# Mutating a minibinder against a DUF3224 domain-containing protein

The target is a DUF3224 domain-containing protein from Streptomycetaceae.

Target sequence: MNRHVTGTFTFASWEENTSAEAEGGAKLGRASVANTFTGAVEAAGAVEYALVYTSPTEGVFCGYEHLTGSVEGRAGAFVIEHRGRFSGDTVHCALTVVPGSGSGELAGITGGGSFIARQGEPTTTYALDYHLG

Starting binder: NNNKSREQVMANVRELLEFIMKIQAQIEEIEEKLADPGISPEERKSLEQALTQSQIWLARLYQQLGEELQ

Predicted structure:
Amino acid sequence: MNRHVTGTFTFASWEENTSAEAEGGAKLGRASVANTFTGAVEAAGAVEYALVYTSPTEGVFCGYEHLTGSVEGRAGAFVIEHRGRFSGDTVHCALTVVPGSGSGELAGITGGGSFIARQGEPTTTYALDYHLG
Amino acid sequence: NNNKSREQVMANVRELLEFIMKIQAQIEEIEEKLADPGISPEERKSLEQALTQSQIWLARLYQQLGEELQ
């Protein structure tokens, strides 16, 4: 069964540290972020990011988010890969469900999606295309 | 980084200050909306979430600014 769904998330905490700084160039960081998802996905998310700053407000990132809760009423957990970039106040992120990460009623979940986040907006809208069964 | 050029430091500082000013303006706008006694509980929660996120962003930018000035 293939589904296209939407919802929102917001972060409740964001802890970030610089891991390394290249001479004359990019800065490597890491962040731990707690998210709350609502809508088609109702879940608590915990994401660990690796970040590369090419300037103070420009860069790229990747990470993995463990989600615990439900997708359209199916209870379980799964992991989503984040891969994206930030520029000024805007973030673009592609999402990929990690195959094999699903549990409970979400066992076997696959899919992908995206979000665009802007600083100053109360929540971030996500889109997810997923398959079960 | 002891080898950063003065030019790179000044460019980074300028970029950070411009973004900090933008975030500060957004915070002022959110605070003005929160001062309206007529907003609904749902709207108040949404604005408080936006305020918290903006304050976290601002703190991150000040941390980066401090690192540039070391």

All structures and effects described here are computational predictions for the binding interface, not measurements.

## 1. p.Gln64Tyr

Set against the starting design, the p.Gln64Tyr mutant is predicted to bind less well. Gln64, in the binder's second helix, lightly brushes the target's Lys27, Tyr53 and Pro56. The mutant yields no reliable pose, so crowding by the larger ring is only a guess. The start remains the working design.

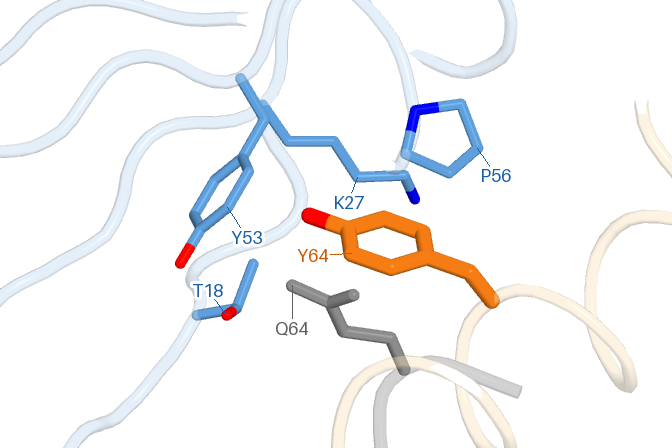
p.Gln64Tyr near target Thr18, Lys27, Tyr53 and Pro56, with the old side chain gray, the new one orange and target residues blue. Here and below, any dashes link polar atoms that lie close in one sampled model; only those that persist from model to model count as bonds in the text.

## 2. p.Gln53Glu

The p.Gln53Glu mutant should bind less tightly than the working design. The binder's Gln53, in helix 2, rests against target Phe11, whereas the mutant cannot be placed with confidence. Glutamate has nearly the same shape, which suggests that its negative charge is unwelcome here. The mutation is dropped.

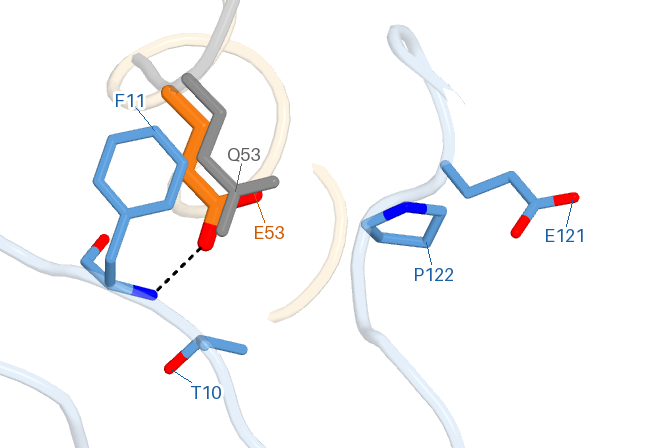
p.Gln53Glu beside target Thr10, Phe11, Glu121 and Pro122.

## 3. p.Gln63Leu

The predicted effect of p.Gln63Leu on binding is strongly favorable. Gln63 in helix 2 only grazes target Glu16, while leucine settles against it, plausibly covering the nonpolar part of that residue.

Elsewhere, binder Gln26 gains a hydrogen bond to target Gln119, and binder Gln53 and Trp57 reach target Thr10 and Asp89, respectively. Binder Glu15 loses hydrogen bonds to target Ser55 and the Thr57 backbone, and binder Ser54 loses its bond to Gln119. The benefit may therefore involve a wider resettling of the interface. This mutant becomes the working design.

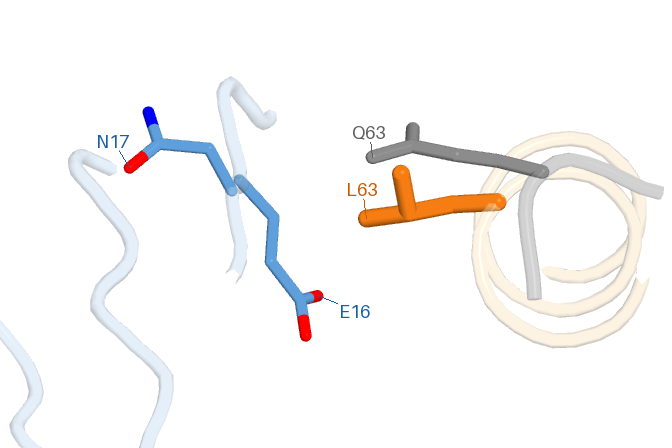
p.Gln63Leu next to target Glu16 and Asn17.

## 4. p.Glu67Asp

If p.Glu67Asp is tested, it should come out ahead of the working design. In that design Glu67, near the end of helix 2, leans on target Thr18. Aspartate forms a salt bridge with target Lys27, so the shorter side chain seems to position the same charge more usefully. Asp67 is carried forward.

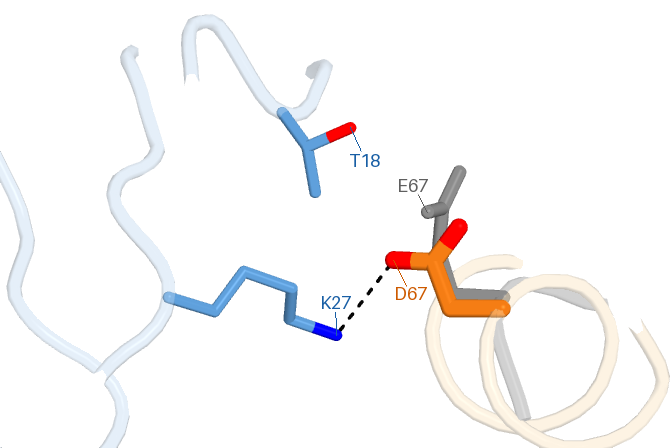
p.Glu67Asp with target Thr18 and Lys27.

## 5. p.Ala50Ser

Compared with the working design, p.Ala50Ser shows about the same predicted binding. Either side chain at this helix 2 position lies against target Pro122, and the added hydroxyl finds no hydrogen-bond partner on the target. Binder Asn3 picks up a contact with target Glu23, to no evident benefit. Ala50 stays.

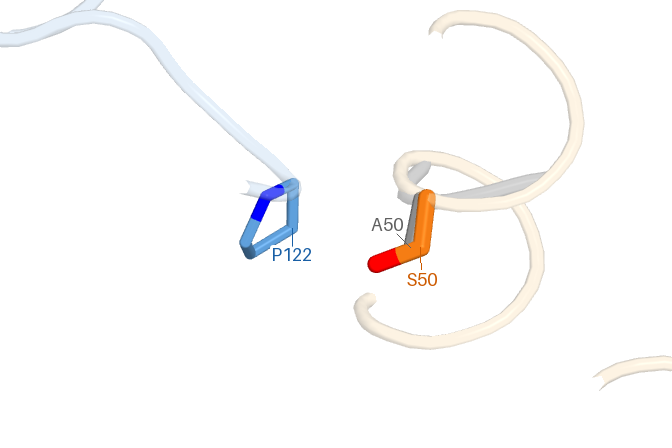
p.Ala50Ser facing target Pro122.

## 6. p.Gln64Asn

The p.Gln64Asn mutant is expected to bind more weakly than the working design. Gln64 now hydrogen-bonds to target Lys27 and nestles against target Tyr53 and Pro56. Asparagine keeps the Lys27 and Tyr53 interactions but trades packing against Pro56 for a hydrogen bond to its backbone. Binder Glu68 also loses touch with Pro56. Covering this proline may be worth more than the new bond, and Gln64 is retained.

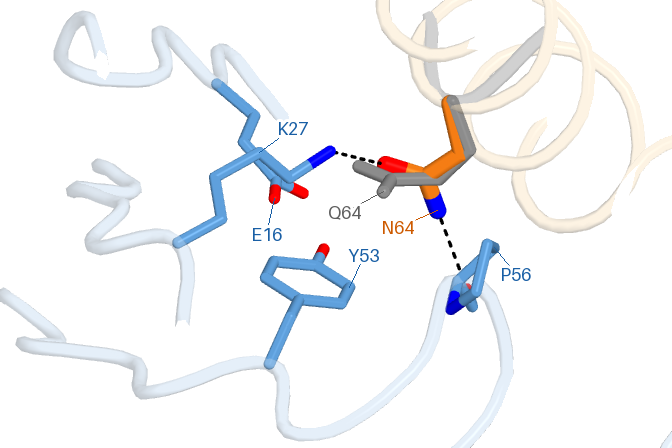
p.Gln64Asn among target Glu16, Lys27, Tyr53 and Pro56.

## 7. p.Asn2Lys

The modelled effect of p.Asn2Lys on binding is neutral. Asn2, in the binder's N-terminal loop, skims target Glu21 and Glu23. Lysine could in principle pair with these acids, but it makes no lasting contact, perhaps because the loop is mobile. The working design is unchanged.

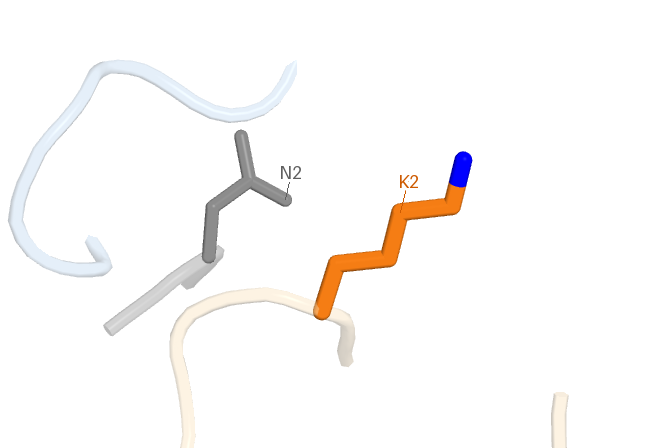
p.Asn2Lys, with the old binder laid onto the new pose and no target residue close enough to draw.

## 8. p.Ala50Val, p.Gln64Ala and p.Glu68Asp

If p.Ala50Val, p.Gln64Ala and p.Glu68Asp are tested together, the mutant should fall far behind the working design. All lie in helix 2, where Ala50 meets target Pro122, Gln64 engages target Lys27, Tyr53 and Pro56, and Glu68 also touches Pro56. No dependable pose emerges. Shortening both side chains around Pro56 is a plausible cause, but this mutant cannot separate the mutations. None is kept.

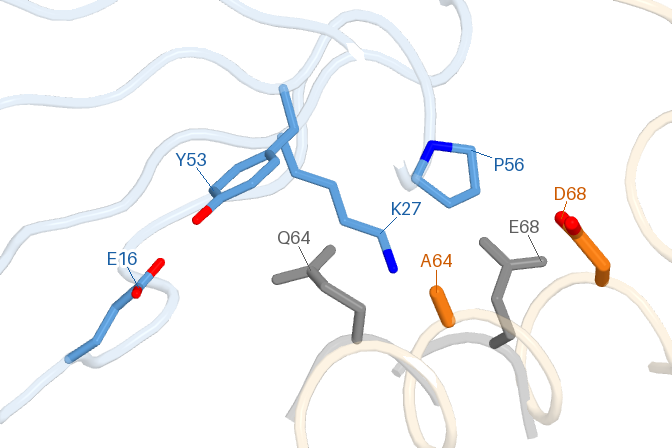
p.Gln64Ala and p.Glu68Asp near target Glu16, Lys27, Tyr53 and Pro56.

## 9. p.Asn3Gly

Set beside the working design, p.Asn3Gly is indistinguishable in computed binding. Asn3 in the N-terminal loop has only a faint contact with target Gly24, and glycine is similarly tentative with target Glu23 and Gly24. The side chain appears to contribute little, and the mutation is not adopted.

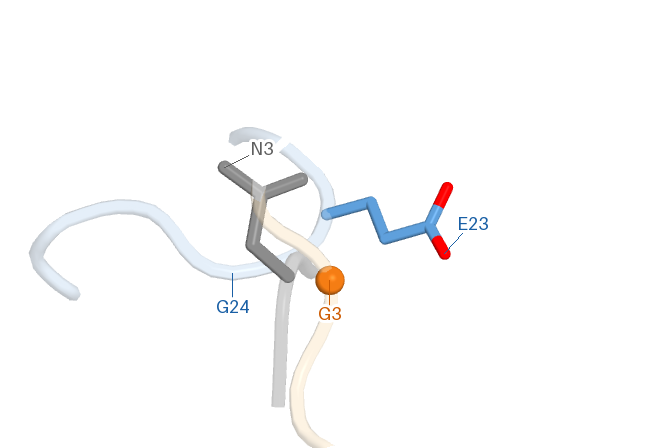
p.Asn3Gly near target Glu23 and Gly24.

## 10. p.Ala50Val

The p.Ala50Val mutant should bind as well as the working design. Valine sits against target Pro122 just as alanine does, with no new partner for its extra bulk. This points toward the mutations at binder positions 64 and 68 as the trouble in mutant 8. Ala50 remains.

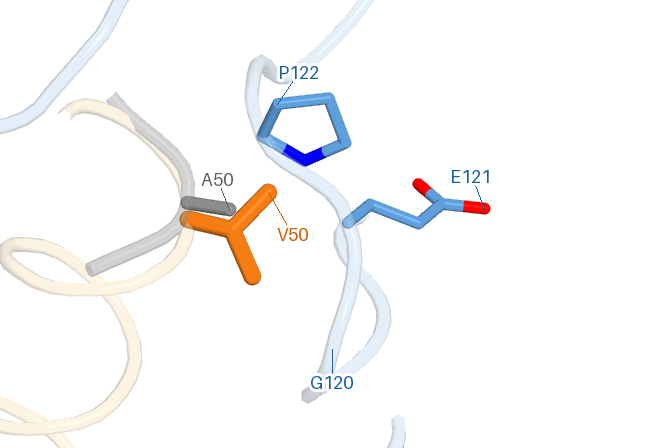
p.Ala50Val beside target Gly120, Glu121 and Pro122.

## 11. p.Trp57His

The predicted effect of p.Trp57His on binding is severely detrimental. The binder's Trp57, in helix 2, spreads its indole ring across target Asp89, Val91 and Gln119. With histidine, the complex has no trustworthy pose. A smaller, more polar ring probably cannot span this patch, so Trp57 stays.

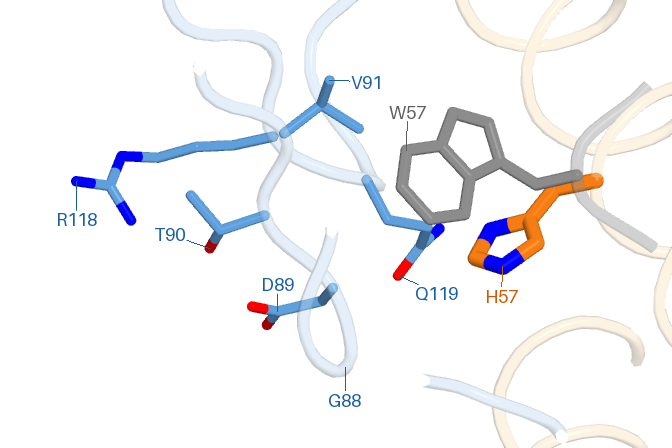
p.Trp57His, laid onto the earlier design's pose, near target Asp89, Val91 and Gln119.

## 12. p.Trp57Glu

If p.Trp57Glu is tested, it should trail the working design by a wide margin. The binding pose is again uncertain. Glutamate removes the ring that covers target Val91 and could bring a negative charge close to target Asp89. Both replacements suggest a need for a broad, largely nonpolar surface here, and tryptophan is kept.

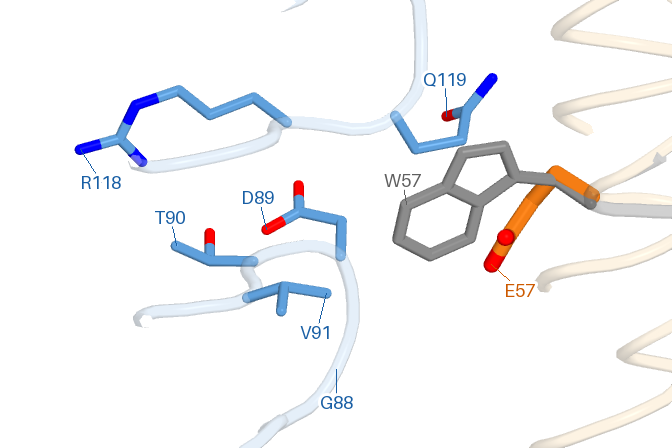
p.Trp57Glu, laid onto the earlier design's pose, near target Asp89, Val91 and Gln119.

## 13. p.Glu15Phe

Against the working design, the predicted binding of p.Glu15Phe is far inferior. Glu15 in helix 1 hydrogen-bonds to target Thr57. Phenylalanine can only lie against that threonine, and binder Gln53 loses contact with target Thr10. The site seems to call for a polar partner, so Glu15 is retained.

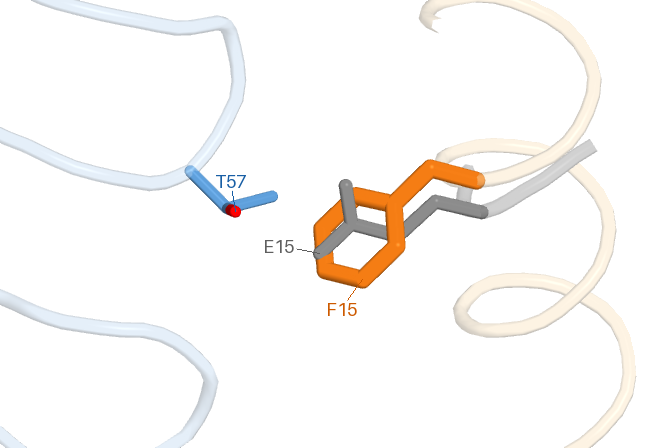
p.Glu15Phe next to target Thr57.

## 14. p.Asn3Leu

The p.Asn3Leu mutant is expected to bind about as tightly as the working design. Leucine turns the marginal contact with target Gly24 into closer packing, without a discernible advantage. As with glycine, this loop position seems too peripheral to matter much. Asn3 stays.

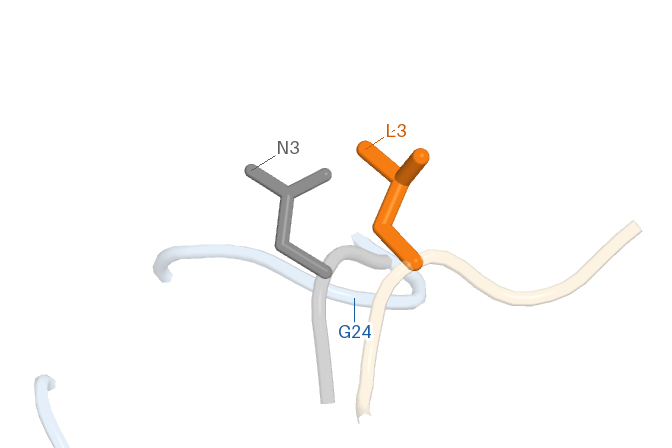
p.Asn3Leu next to target Gly24.

## 15. p.Phe19Trp, p.Lys22Glu and p.Gln64Arg

The combined effect of p.Phe19Trp, p.Lys22Glu and p.Gln64Arg on predicted binding is strongly unfavorable. In helix 1, Trp19 keeps the phenylalanine's contacts with target Gly88 and Asp89 but not Gln119, and the charge reversal at position 22 abolishes a salt bridge to Asp89. Arg64 gives up the hydrogen bond to target Lys27, still touches target Tyr53 and Pro56, and adds a salt bridge to target Glu16 and hydrogen bonds to target Thr18 and Tyr53.

Binder Gln53 shifts from target Thr10 toward Gly120 and Glu121, and binder Trp57 reaches Gly88, while binder Ile23 and Gln26 both lose Gln119. The new bonds apparently fail to offset the losses, though no single mutation can be blamed. All are discarded.

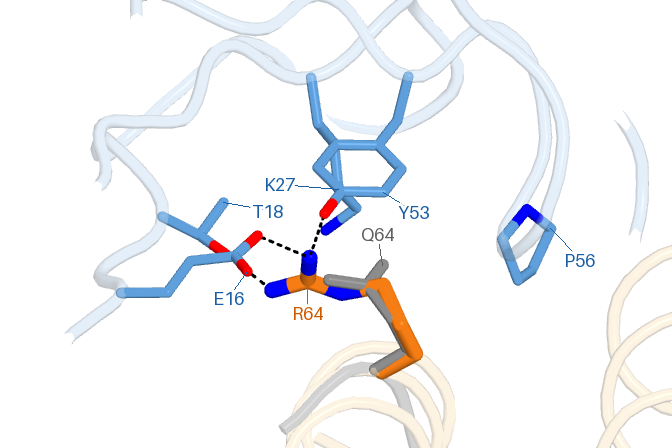
p.Gln64Arg among target Glu16, Thr18, Lys27, Tyr53 and Pro56.

## 16. p.Asn1Ser, p.Asn12Asp and p.Gln53Asn

If p.Asn1Ser, p.Asn12Asp and p.Gln53Asn are tested together, the mutant should outperform the working design. At the N-terminus, Ser1 rests on target Glu21, where asparagine only brushed target Gly24. In helix 1, Asp12 preserves the contact with target Pro56.

Position 53 changes partners. Glutamine touches target Thr10 and Phe11 and hydrogen-bonds to the Phe11 backbone, whereas asparagine lies against target Gly120 and hydrogen-bonds to the backbone of Gly120 and Glu121. Binder Ser54 regains its bond to target Gln119, and Leu63 reaches target Thr18. A short amide plausibly suits the target's loop backbone, but its share of the gain is not isolated. All three mutations enter the working design.

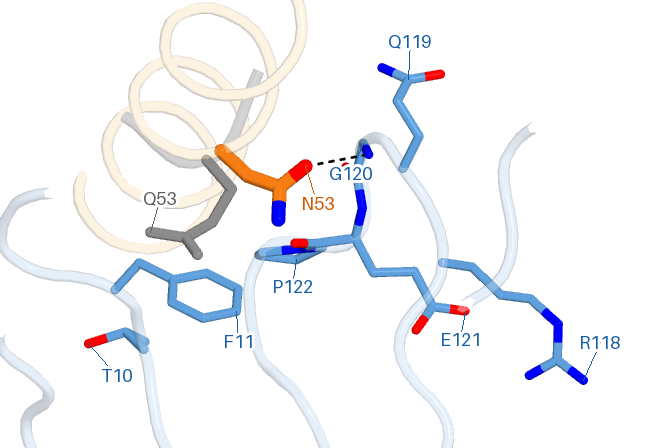
p.Gln53Asn with target Thr10, Phe11 and the stretch from Arg118 to Pro122.

## 17. p.Lys22Phe

When p.Lys22Phe is compared with the working design, predicted binding is essentially the same. The salt bridge from binder Lys22 to target Asp89 disappears, and phenylalanine merely grazes target Gln119. The bridge may be worth little, as is common for solvent-exposed ion pairs. Lys22 is left in place.

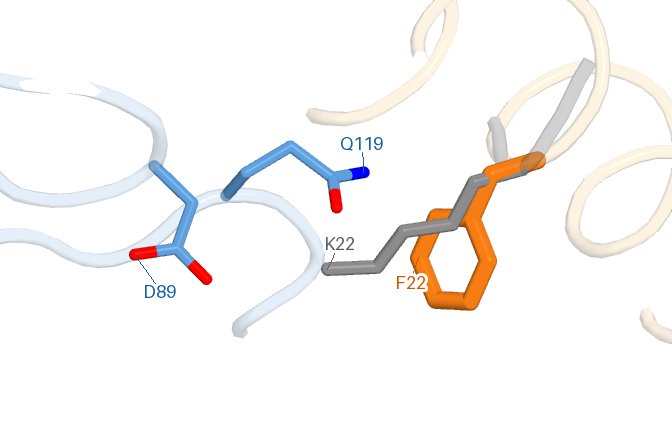
p.Lys22Phe near target Asp89 and Gln119.

## 18. p.Leu16Arg

The p.Leu16Arg mutant should bind much less tightly than the working design. Both side chains at this helix 1 position contact target Pro56, but a long, charged arginine is probably a poor cover for the nonpolar ring. Binder Phe19 gains a contact with target Thr57, while helix 2 loosens: Leu63 leaves target Thr18, Gln64 loses its hydrogen bond to target Lys27, and Asp67 no longer packs against that lysine. Leu16 is kept.

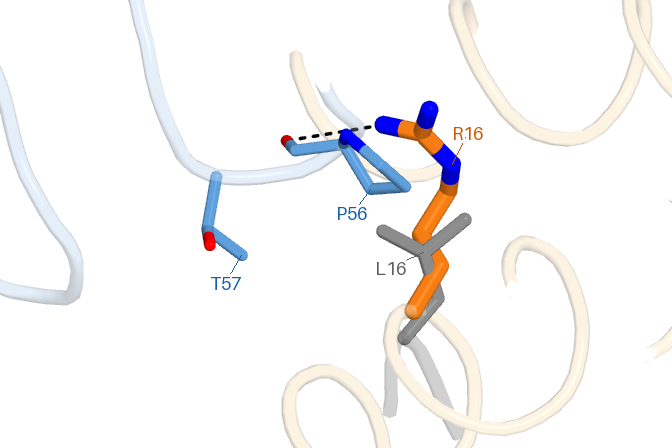
p.Leu16Arg beside target Pro56 and Thr57.

## 19. p.Phe19Trp

The computed effect of p.Phe19Trp on binding is neutral. Either ring lies over target Gly88 and Asp89, although with tryptophan binder Lys22 loses its salt bridge to Asp89. That bridge again looks dispensable, and Trp19 alone seems unlikely to explain mutant 15. Phe19 stays.

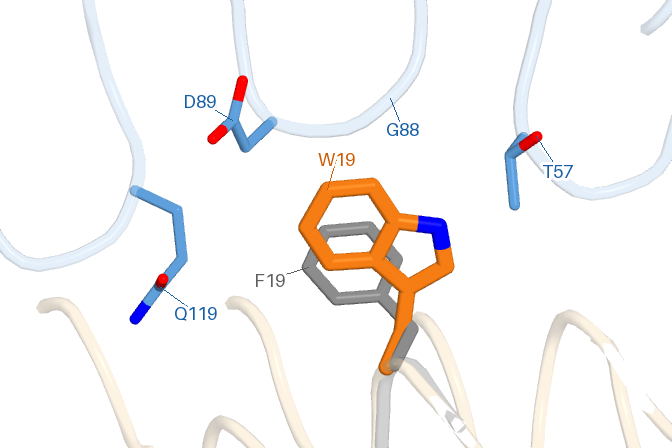
p.Phe19Trp with target Thr57, Gly88, Asp89 and Gln119.

## The final design and what the target favors

The best design is mutant 16, which carries p.Asn1Ser, p.Asn12Asp, p.Gln53Asn, p.Gln63Leu and p.Glu67Asp. It is predicted to bind far better than the start, with a confidently modelled interface.

Final binder: SNNKSREQVMADVRELLEFIMKIQAQIEEIEEKLADPGISPEERKSLEQALTNSQIWLARLYLQLGDELQ

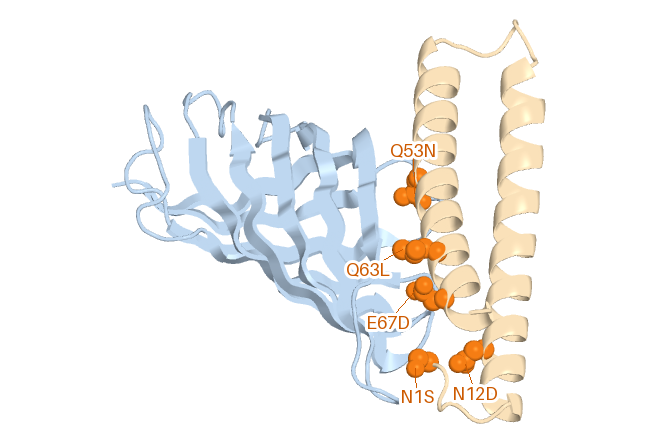
The final complex, with the target pale blue, the binder pale orange and the side chains that differ from the start as orange spheres.

The predictions favor an interface carried by both binder helices. In helix 2, they favor tryptophan at 57 over target Asp89, Val91 and Gln119, leucine at 63 along target Glu16 to Thr18, and glutamine at 64 and a short acid at 67 to engage target Lys27. Position 53 appears to suit a neutral amide, with asparagine favored as part of a combination. Binder Ile56 and Arg60 meet target Trp14 and its neighbors, but are never varied.

In helix 1, the predictions favor a hydrogen-bonding glutamate at 15 for target Thr57 and a nonpolar leucine at 16 for target Pro56. Position 19 accepts either phenylalanine or tryptophan. Binder positions 2, 3, 22 and 50 tolerate the single substitutions tried, without gaining from them.

The changes to avoid, by these predictions, are a smaller polar residue at binder position 57, an aromatic ring at 15, a positive charge at 16, a negative charge at 53, and either a shorter or a bulkier side chain at 64.